Side-chain swaps in a minibinder against a Streptomyces monooxygenase

Our target was a monooxygenase from Streptomyces, or possibly one domain of it, with this sequence: MVVLISEFRLESESDGFRDVFEKTSEFFRAQPGYLKHLLARSLDDPLTQVAVSYWENNESVQRMGAQPEFQDVIGKLGEAARHISDTSTTVLSVKHSTLADSHAG

The site combined a helical surface with neighboring loops and strands. Facing it was a 90-residue helical minibinder, which began as: SFGGLTLEEILERIRRKLRRQFRPSLRPTIERVVRDARRALRRAERRVGGDREVLRALMEEMHEIVAENADDINFVVIAGYLLYRLSKLQ

Predicted structure:
Amino acid sequence: MVVLISEFRLESESDGFRDVFEKTSEFFRAQPGYLKHLLARSLDDPLTQVAVSYWENNESVQRMGAQPEFQDVIGKLGEAARHISDTSTTVLSVKHSTLADSHAG
Amino acid sequence: SFGGLTLEEILERIRRKLRRQFRPSLRPTIERVVRDARRALRRAERRVGGDREVLRALMEEMHEIVAENADDINFVVIAGYLLYRLSKLQ
């Protein structure tokens, strides 16, 4: 399992950014190897937002990123938040999860 | 030309915007994306004659270059932004 993390700093809060996140999520959900997608806002700096997506493997992320439709999604995200700064994206391999899971149902 | 600018001038404007939008540690990746776009532009200009045909050929080759660099997510994202800016010229 891999995690794709994108960090953005917005100049102002906007419903338009959330709408583009939902469009991005629709695209991701259709992709082979997609698992989960969320948007989080920093409590210390509300203009800092982090999009996190979970994928079966790095090959799934690479196939998604190679599609021309993904370039369009990136552009719409950039247009909706045209005052984004300090943008960065990374892909992480999950080494360990400490979430408790009870099978004694 | 597009709005009085050549495609080379437009790529330079895009380069400056990318350098402002992305964190400084990504500048080497930005320069690689723009270099690849400039090389694709020169190839397009040798193959076709006409501003819109050159733009189309440039964008088609950049999509292929993105697919070839899918192992570098920041390359993909930065090139996606560049392609978006070029698409606004159509």

At the outset, the binder's fourth helix lay across the target's Phe70, Ile74 and Gly78, while the binder's Gln21 and Arg23 made backbone hydrogen bonds with target Thr87. Every structure and every effect on binding here was computed rather than measured. Each candidate was made from the best design so far, the incumbent, and compared with it.

The first candidate, Y81F/L83I, was predicted to outbind the starting design and became the incumbent. On the fourth helix, Tyr81 had rested against target Gly78; Phe81 also reached target Ile74 and Ile84. Position 83 only grazed target Gln71, before and after. Shedding the hydroxyl plausibly suited that nonpolar patch, though neither swap was tested alone.

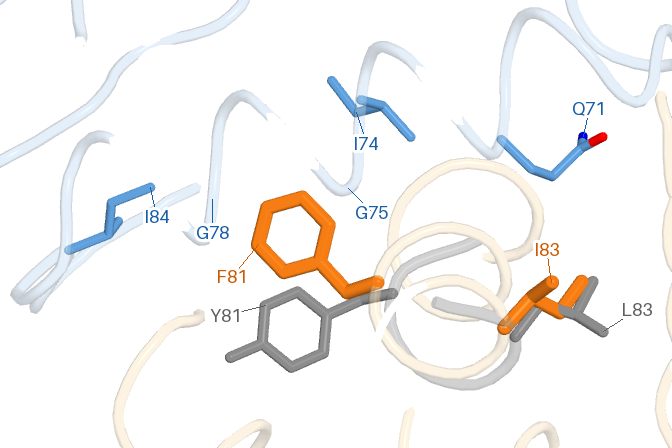
Y81F/L83I near target Gln71, Ile74, Gly78 and Ile84, with old side chains gray, new ones orange and target residues blue. Only one of the repeated predictions is pictured each time, with dashes for its possible hydrogen bonds; the text counts only contacts that most of the models share.

Computationally, the binder carrying the loop swap R23S bound less favorably than the incumbent. Arginine had formed salt bridges with target Glu7 and Asp86 and hydrogen bonds with Thr87 and Ser88. Serine, short and uncharged, hardly reached this acidic region, and the binder's Gln21 also lost its bonds to target Thr87.

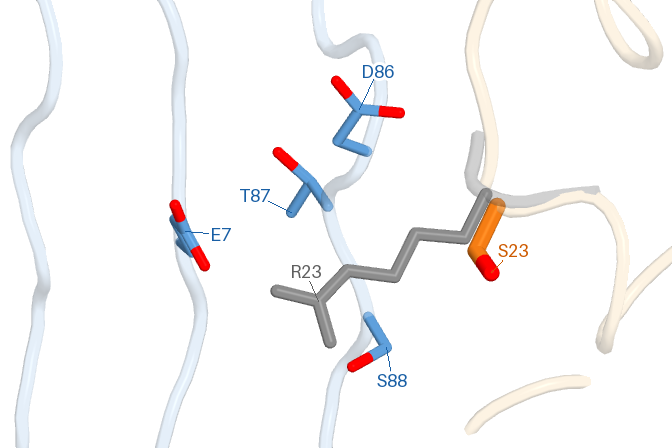
R23S beside target Glu7, Asp86, Thr87 and Ser88.

Next door, F22Y sharply reduced predicted affinity. Either ring packed against target Thr87, but with tyrosine the binder's Gln21 and Arg23 each lost a backbone hydrogen bond to that residue. The added hydroxyl may have unsettled the loop in this setting.

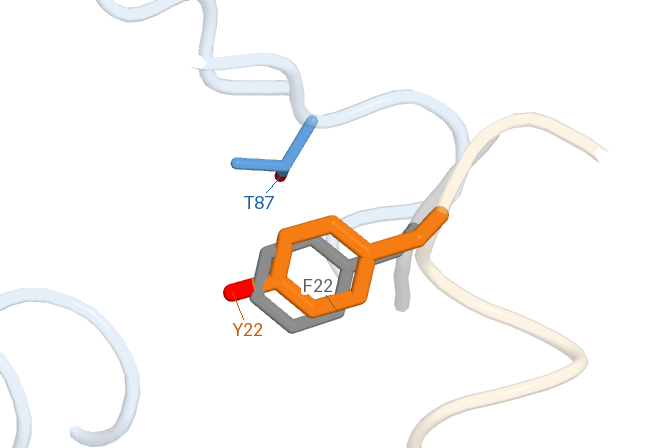
F22Y beside target Thr87.

Against the incumbent, F22Y/G80Q won on predicted affinity, and both swaps were carried forward. Tyr22 left target Thr87 and merely brushed His83. On the fourth helix, where Gly80 had made little contact, Gln80 hydrogen-bonded to the backbone of target Gly65 and Gln67 and packed against Gln71 and Ile74. Since F22Y alone had hurt, the gain pointed to glutamine, whose amide apparently found backbone partners across a gap that glycine left open.

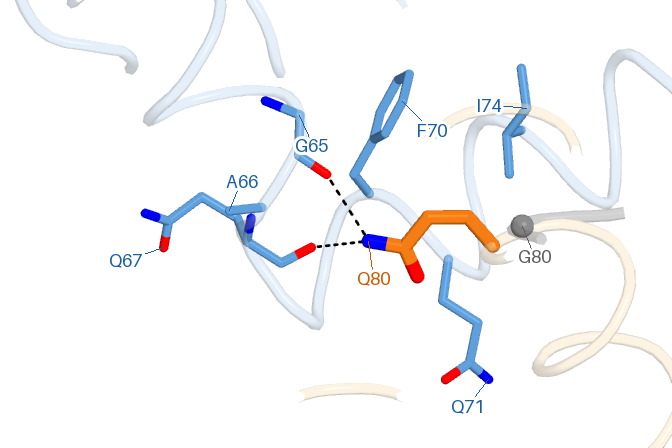
G80Q among target Gly65, Gln67, Phe70, Gln71 and Ile74.

The binder with Y84R was predicted to underperform the incumbent by a wide margin. Tyr84, on the fourth helix, had covered target Gln71, Asp72, Gly75 and Glu79, hydrogen-bonding to the last. Arginine might seem a natural partner for those acids, yet this candidate could not be placed reliably on the target. Charge was apparently no substitute for the phenolic ring.

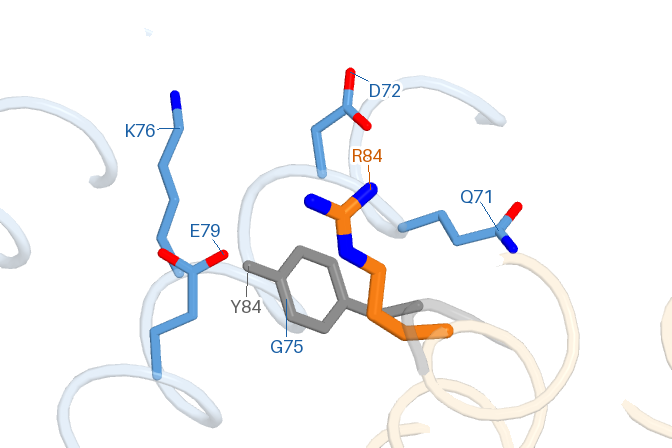
Y84R with target Gln71, Asp72, Gly75 and Glu79.

In the computation, R20W bound more favorably than the incumbent and took its place. Arg20, on the first helix, had only skimmed target Arg82, whereas tryptophan packed against both Arg82 and His83. A broad, neutral ring probably suited these neighbors better than another positive charge.

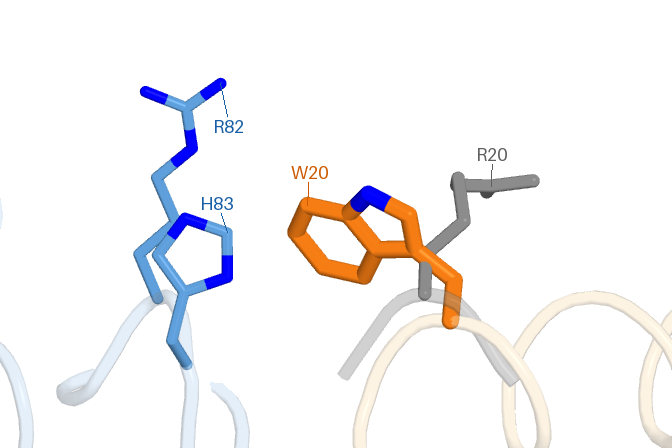
R20W beside target Arg82 and His83.

The R52E/F81M pair was roughly neutral for predicted affinity, so the incumbent stayed. Position 52, on the third helix, had no lasting target contact in either form. Met81 lay against target Gly75 and Gly78 just as phenylalanine now did, suggesting that a flexible nonpolar chain could cover the same surface.

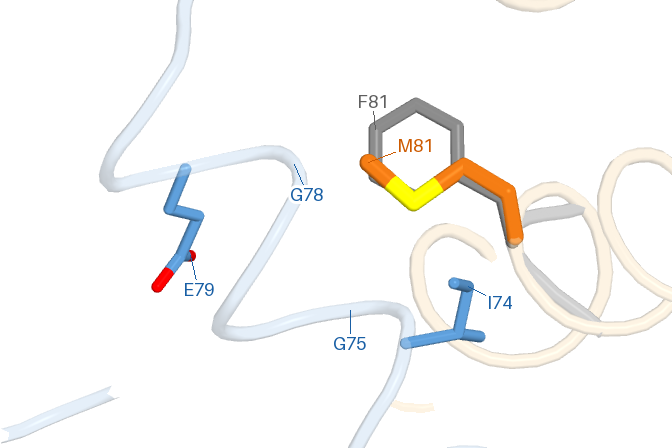
F81M near target Ile74, Gly75, Gly78 and Glu79.

Against the incumbent, H63F/Y84L lost heavily on predicted affinity. His63, on the third helix, had touched target Pro68 and hydrogen-bonded to Gln71, while the binder's Tyr84 had bonded to target Glu79. Neither new side chain could supply such a bond, but no dependable complex emerged, and the two effects could not be separated.

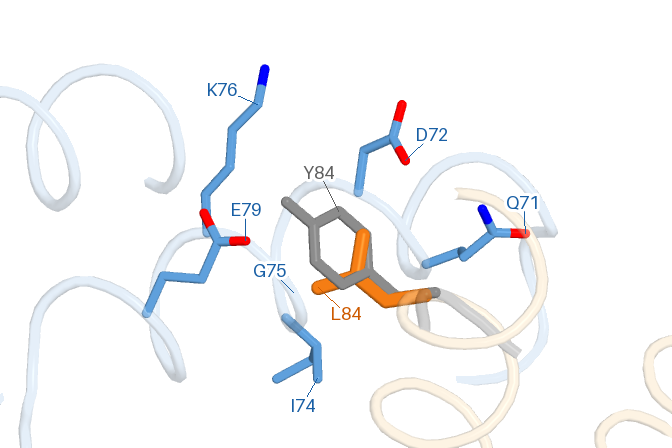
Y84L, overlaid on the earlier design's pose, near target Gln71, Asp72, Gly75 and Glu79.

The binder with R23K/F81L was predicted to fall far short of the incumbent. Lys23 made a salt bridge with target Glu7 but lacked arginine's hydrogen bond to the Asp86 backbone. Leu81 shifted from target Gly75 and Gly78 to Ile74, and the binder's Trp20 and His63 each lost some packing. A new salt bridge, then, did not guarantee a better interface.

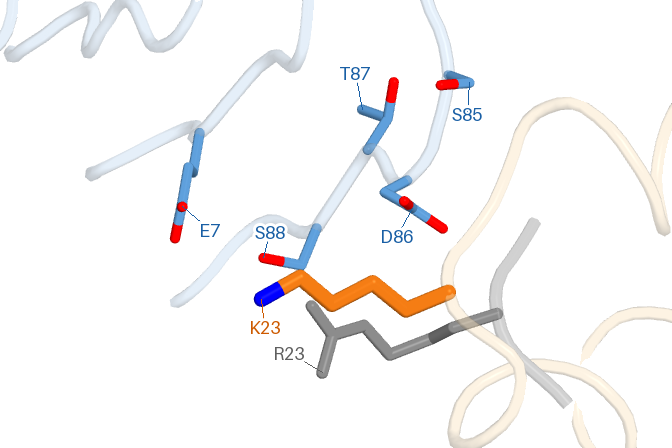
R23K beside target Glu7, Asp86 and Ser88.

Computationally, Y22F/A44V bound comparably to the incumbent and was not kept. Phe22 packed against target His83, where Tyr22 had no persistent contact, and position 44, on the second helix, stayed out of the interface. The added contact brought no evident benefit.

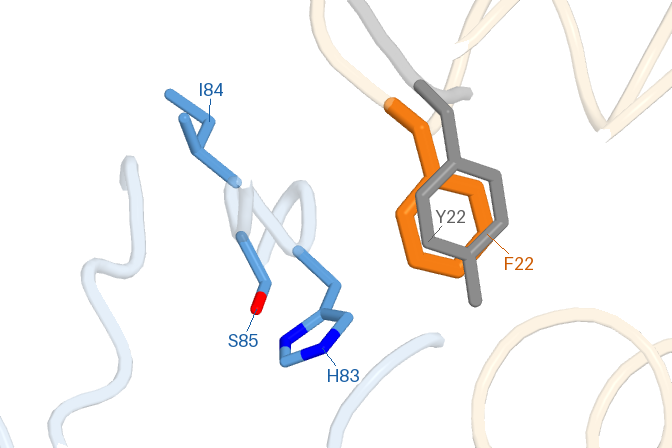
Y22F near target His83, Ile84 and Ser85.

The R85Y swap greatly reduced modelled affinity. Neither side chain at this fourth-helix position steadily touched the target. Elsewhere, the binder's His63 and Ala70 lost packing against target Gln71 and Gln62, respectively, while its Val77 gained target Phe70. The binder may have shifted, but local contacts did not explain the result.

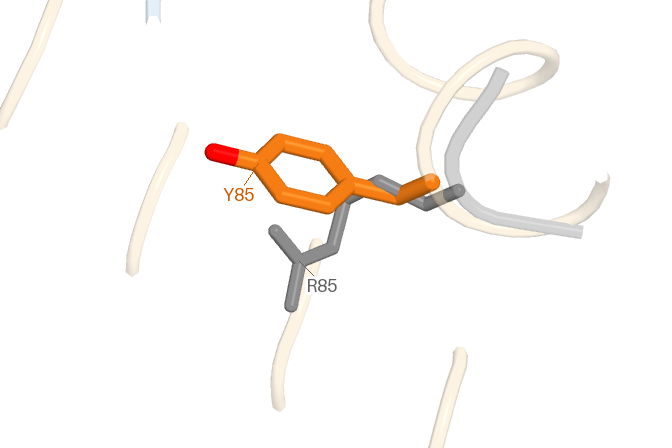
R85Y, with no target residue close enough to draw.

Set against the incumbent, Y84E/K88R lost badly on predicted affinity and yielded no trustworthy placement. The binder's Lys88 had scarcely touched target Glu79, whereas its Tyr84 had been closely engaged. Putting a negative charge near target Asp72 and Glu79 in place of the ring was a plausible cause, though the pairing left that unproven.

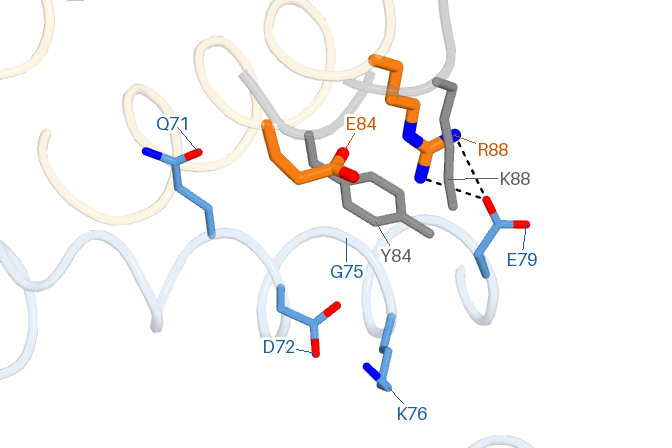
Y84E/K88R with target Gln71, Asp72, Lys76 and Glu79.

The binder with V77A was expected to bind far less well than the incumbent. Alanine, on the fourth helix, still touched target Ile74 as valine had, yet the binder's His63 lost its hold on target Pro68 and Gln71. Valine's extra bulk may have helped seat the helices.

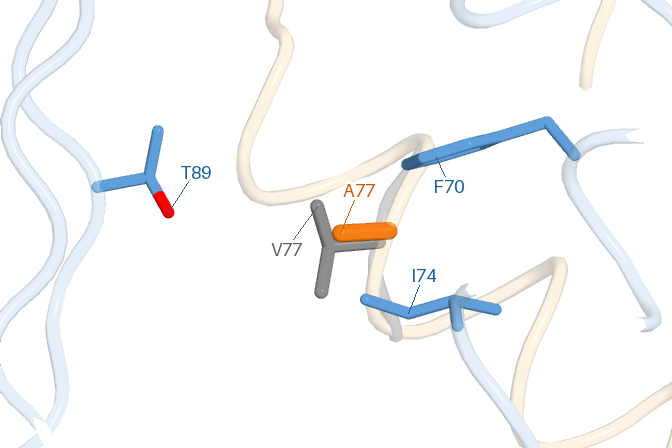
V77A near target Phe70, Ile74 and Thr89.

As modelled, H63K bound much less favorably than the incumbent. Histidine's packing against target Pro68 and its bond to Gln71 gave way to a glancing contact with Gln71, which also lost its bond to the binder's Ser87. A long, flexible cation seemed a poor replacement for a compact polar ring.

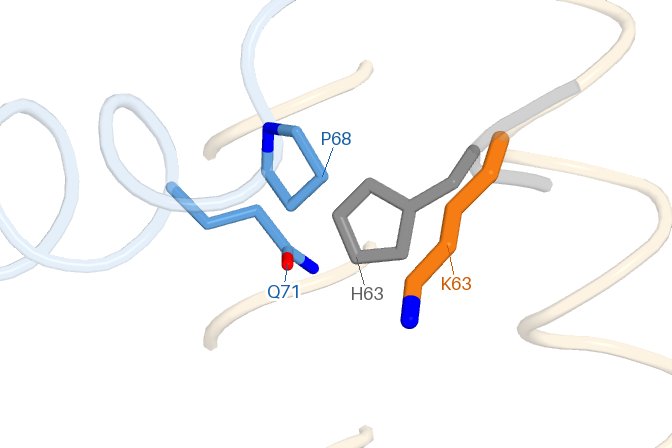
H63K beside target Pro68 and Gln71.

The Y22N/A67W pair lowered predicted affinity. On the third helix, Ala67 had just brushed target Ala66, while Trp67 packed against both Ala66 and Arg63. In the loop, Asn22 replaced an unengaged tyrosine and only grazed target Ser85 and Asp86. Packing increased, so these contacts left the decline unexplained.

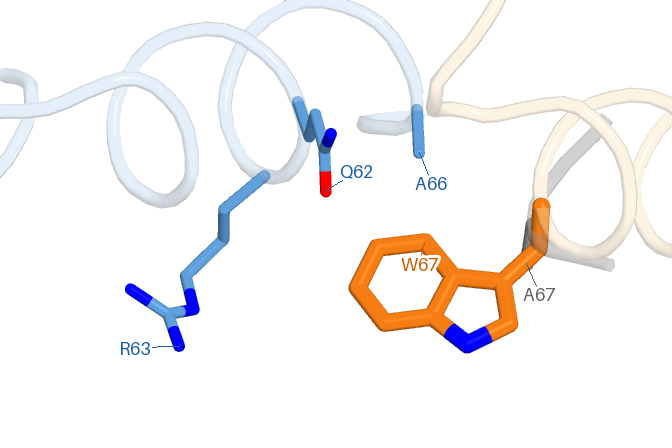
A67W near target Gln62, Arg63 and Ala66.

Against the incumbent, Q21T/F81M lost by a large margin on predicted affinity. Gln21, ending the first helix, had bonded to the backbone of target Gly78 and packed against Ile84; threonine instead made a backbone bond with target Thr87. Met81 covered target Ile74, Gly75 and Gly78. Because methionine had been tolerated earlier, suspicion fell on threonine's shorter reach, although that swap was never isolated.

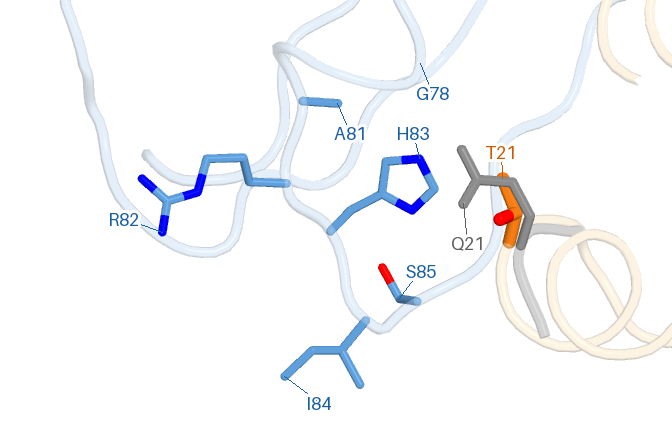
Q21T near target Gly78, His83 and Ile84.

The binder with Y22L/Y84F was predicted to underperform the incumbent severely, and its position on the target was uncertain. Tyr22 had lacked a steady partner, while phenylalanine at 84 removed the hydroxyl available to target Glu79. That hinted that the ring alone was insufficient, though the loop swap may have contributed.

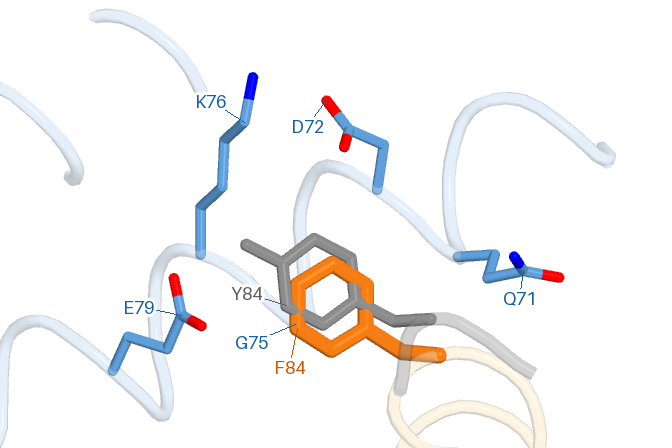
Y84F with target Gln71, Asp72, Gly75 and Glu79.

The best design overall therefore carried R20W/F22Y/G80Q/Y81F/L83I. It had a confidently modelled interface and was predicted to bind far better than the start. Its sequence was: SFGGLTLEEILERIRRKLRWQYRPSLRPTIERVVRDARRALRRAERRVGGDREVLRALMEEMHEIVAENADDINFVVIAQFLIYRLSKLQ

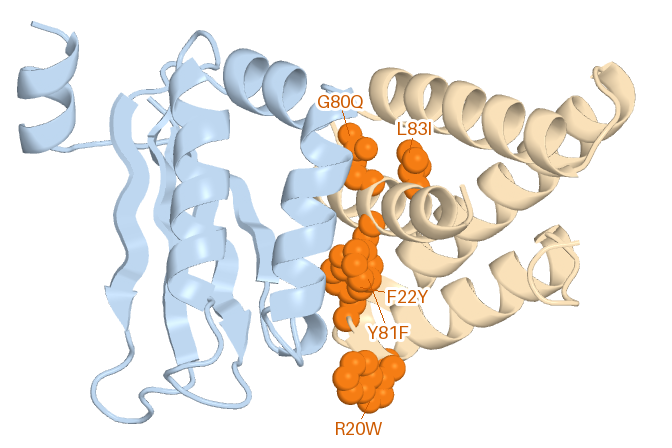
The final complex, with the target pale blue, the binder pale orange and the side chains that differ from the start as orange spheres.

So what did this target want from a binder? The predictions favored a fourth helix fitted closely to the target's helical surface: valine at 77 against Ile74, glutamine at 80 reaching the backbone of Gly65 and Gln67, phenylalanine or perhaps methionine at 81 over Gly75 and Gly78, and tyrosine at 84 bonding to Glu79. The binder's His63, Ile83 and Ser87 gathered around target Gln71. At the other patch, the predictions favored tryptophan at 20 against target Arg82 and His83, with long hydrogen-bonding side chains, glutamine and arginine, at binder positions 21 and 23.

They disfavored shrinking the binder's Val77 or Arg23, replacing His63, and putting tyrosine at 85, and every candidate that gave up Tyr84 lost a reliable complex. The clearest predicted gains came from giving barely engaged positions, 20 and 80, side chains suited to the surface opposite, though added packing alone was no assurance of improvement.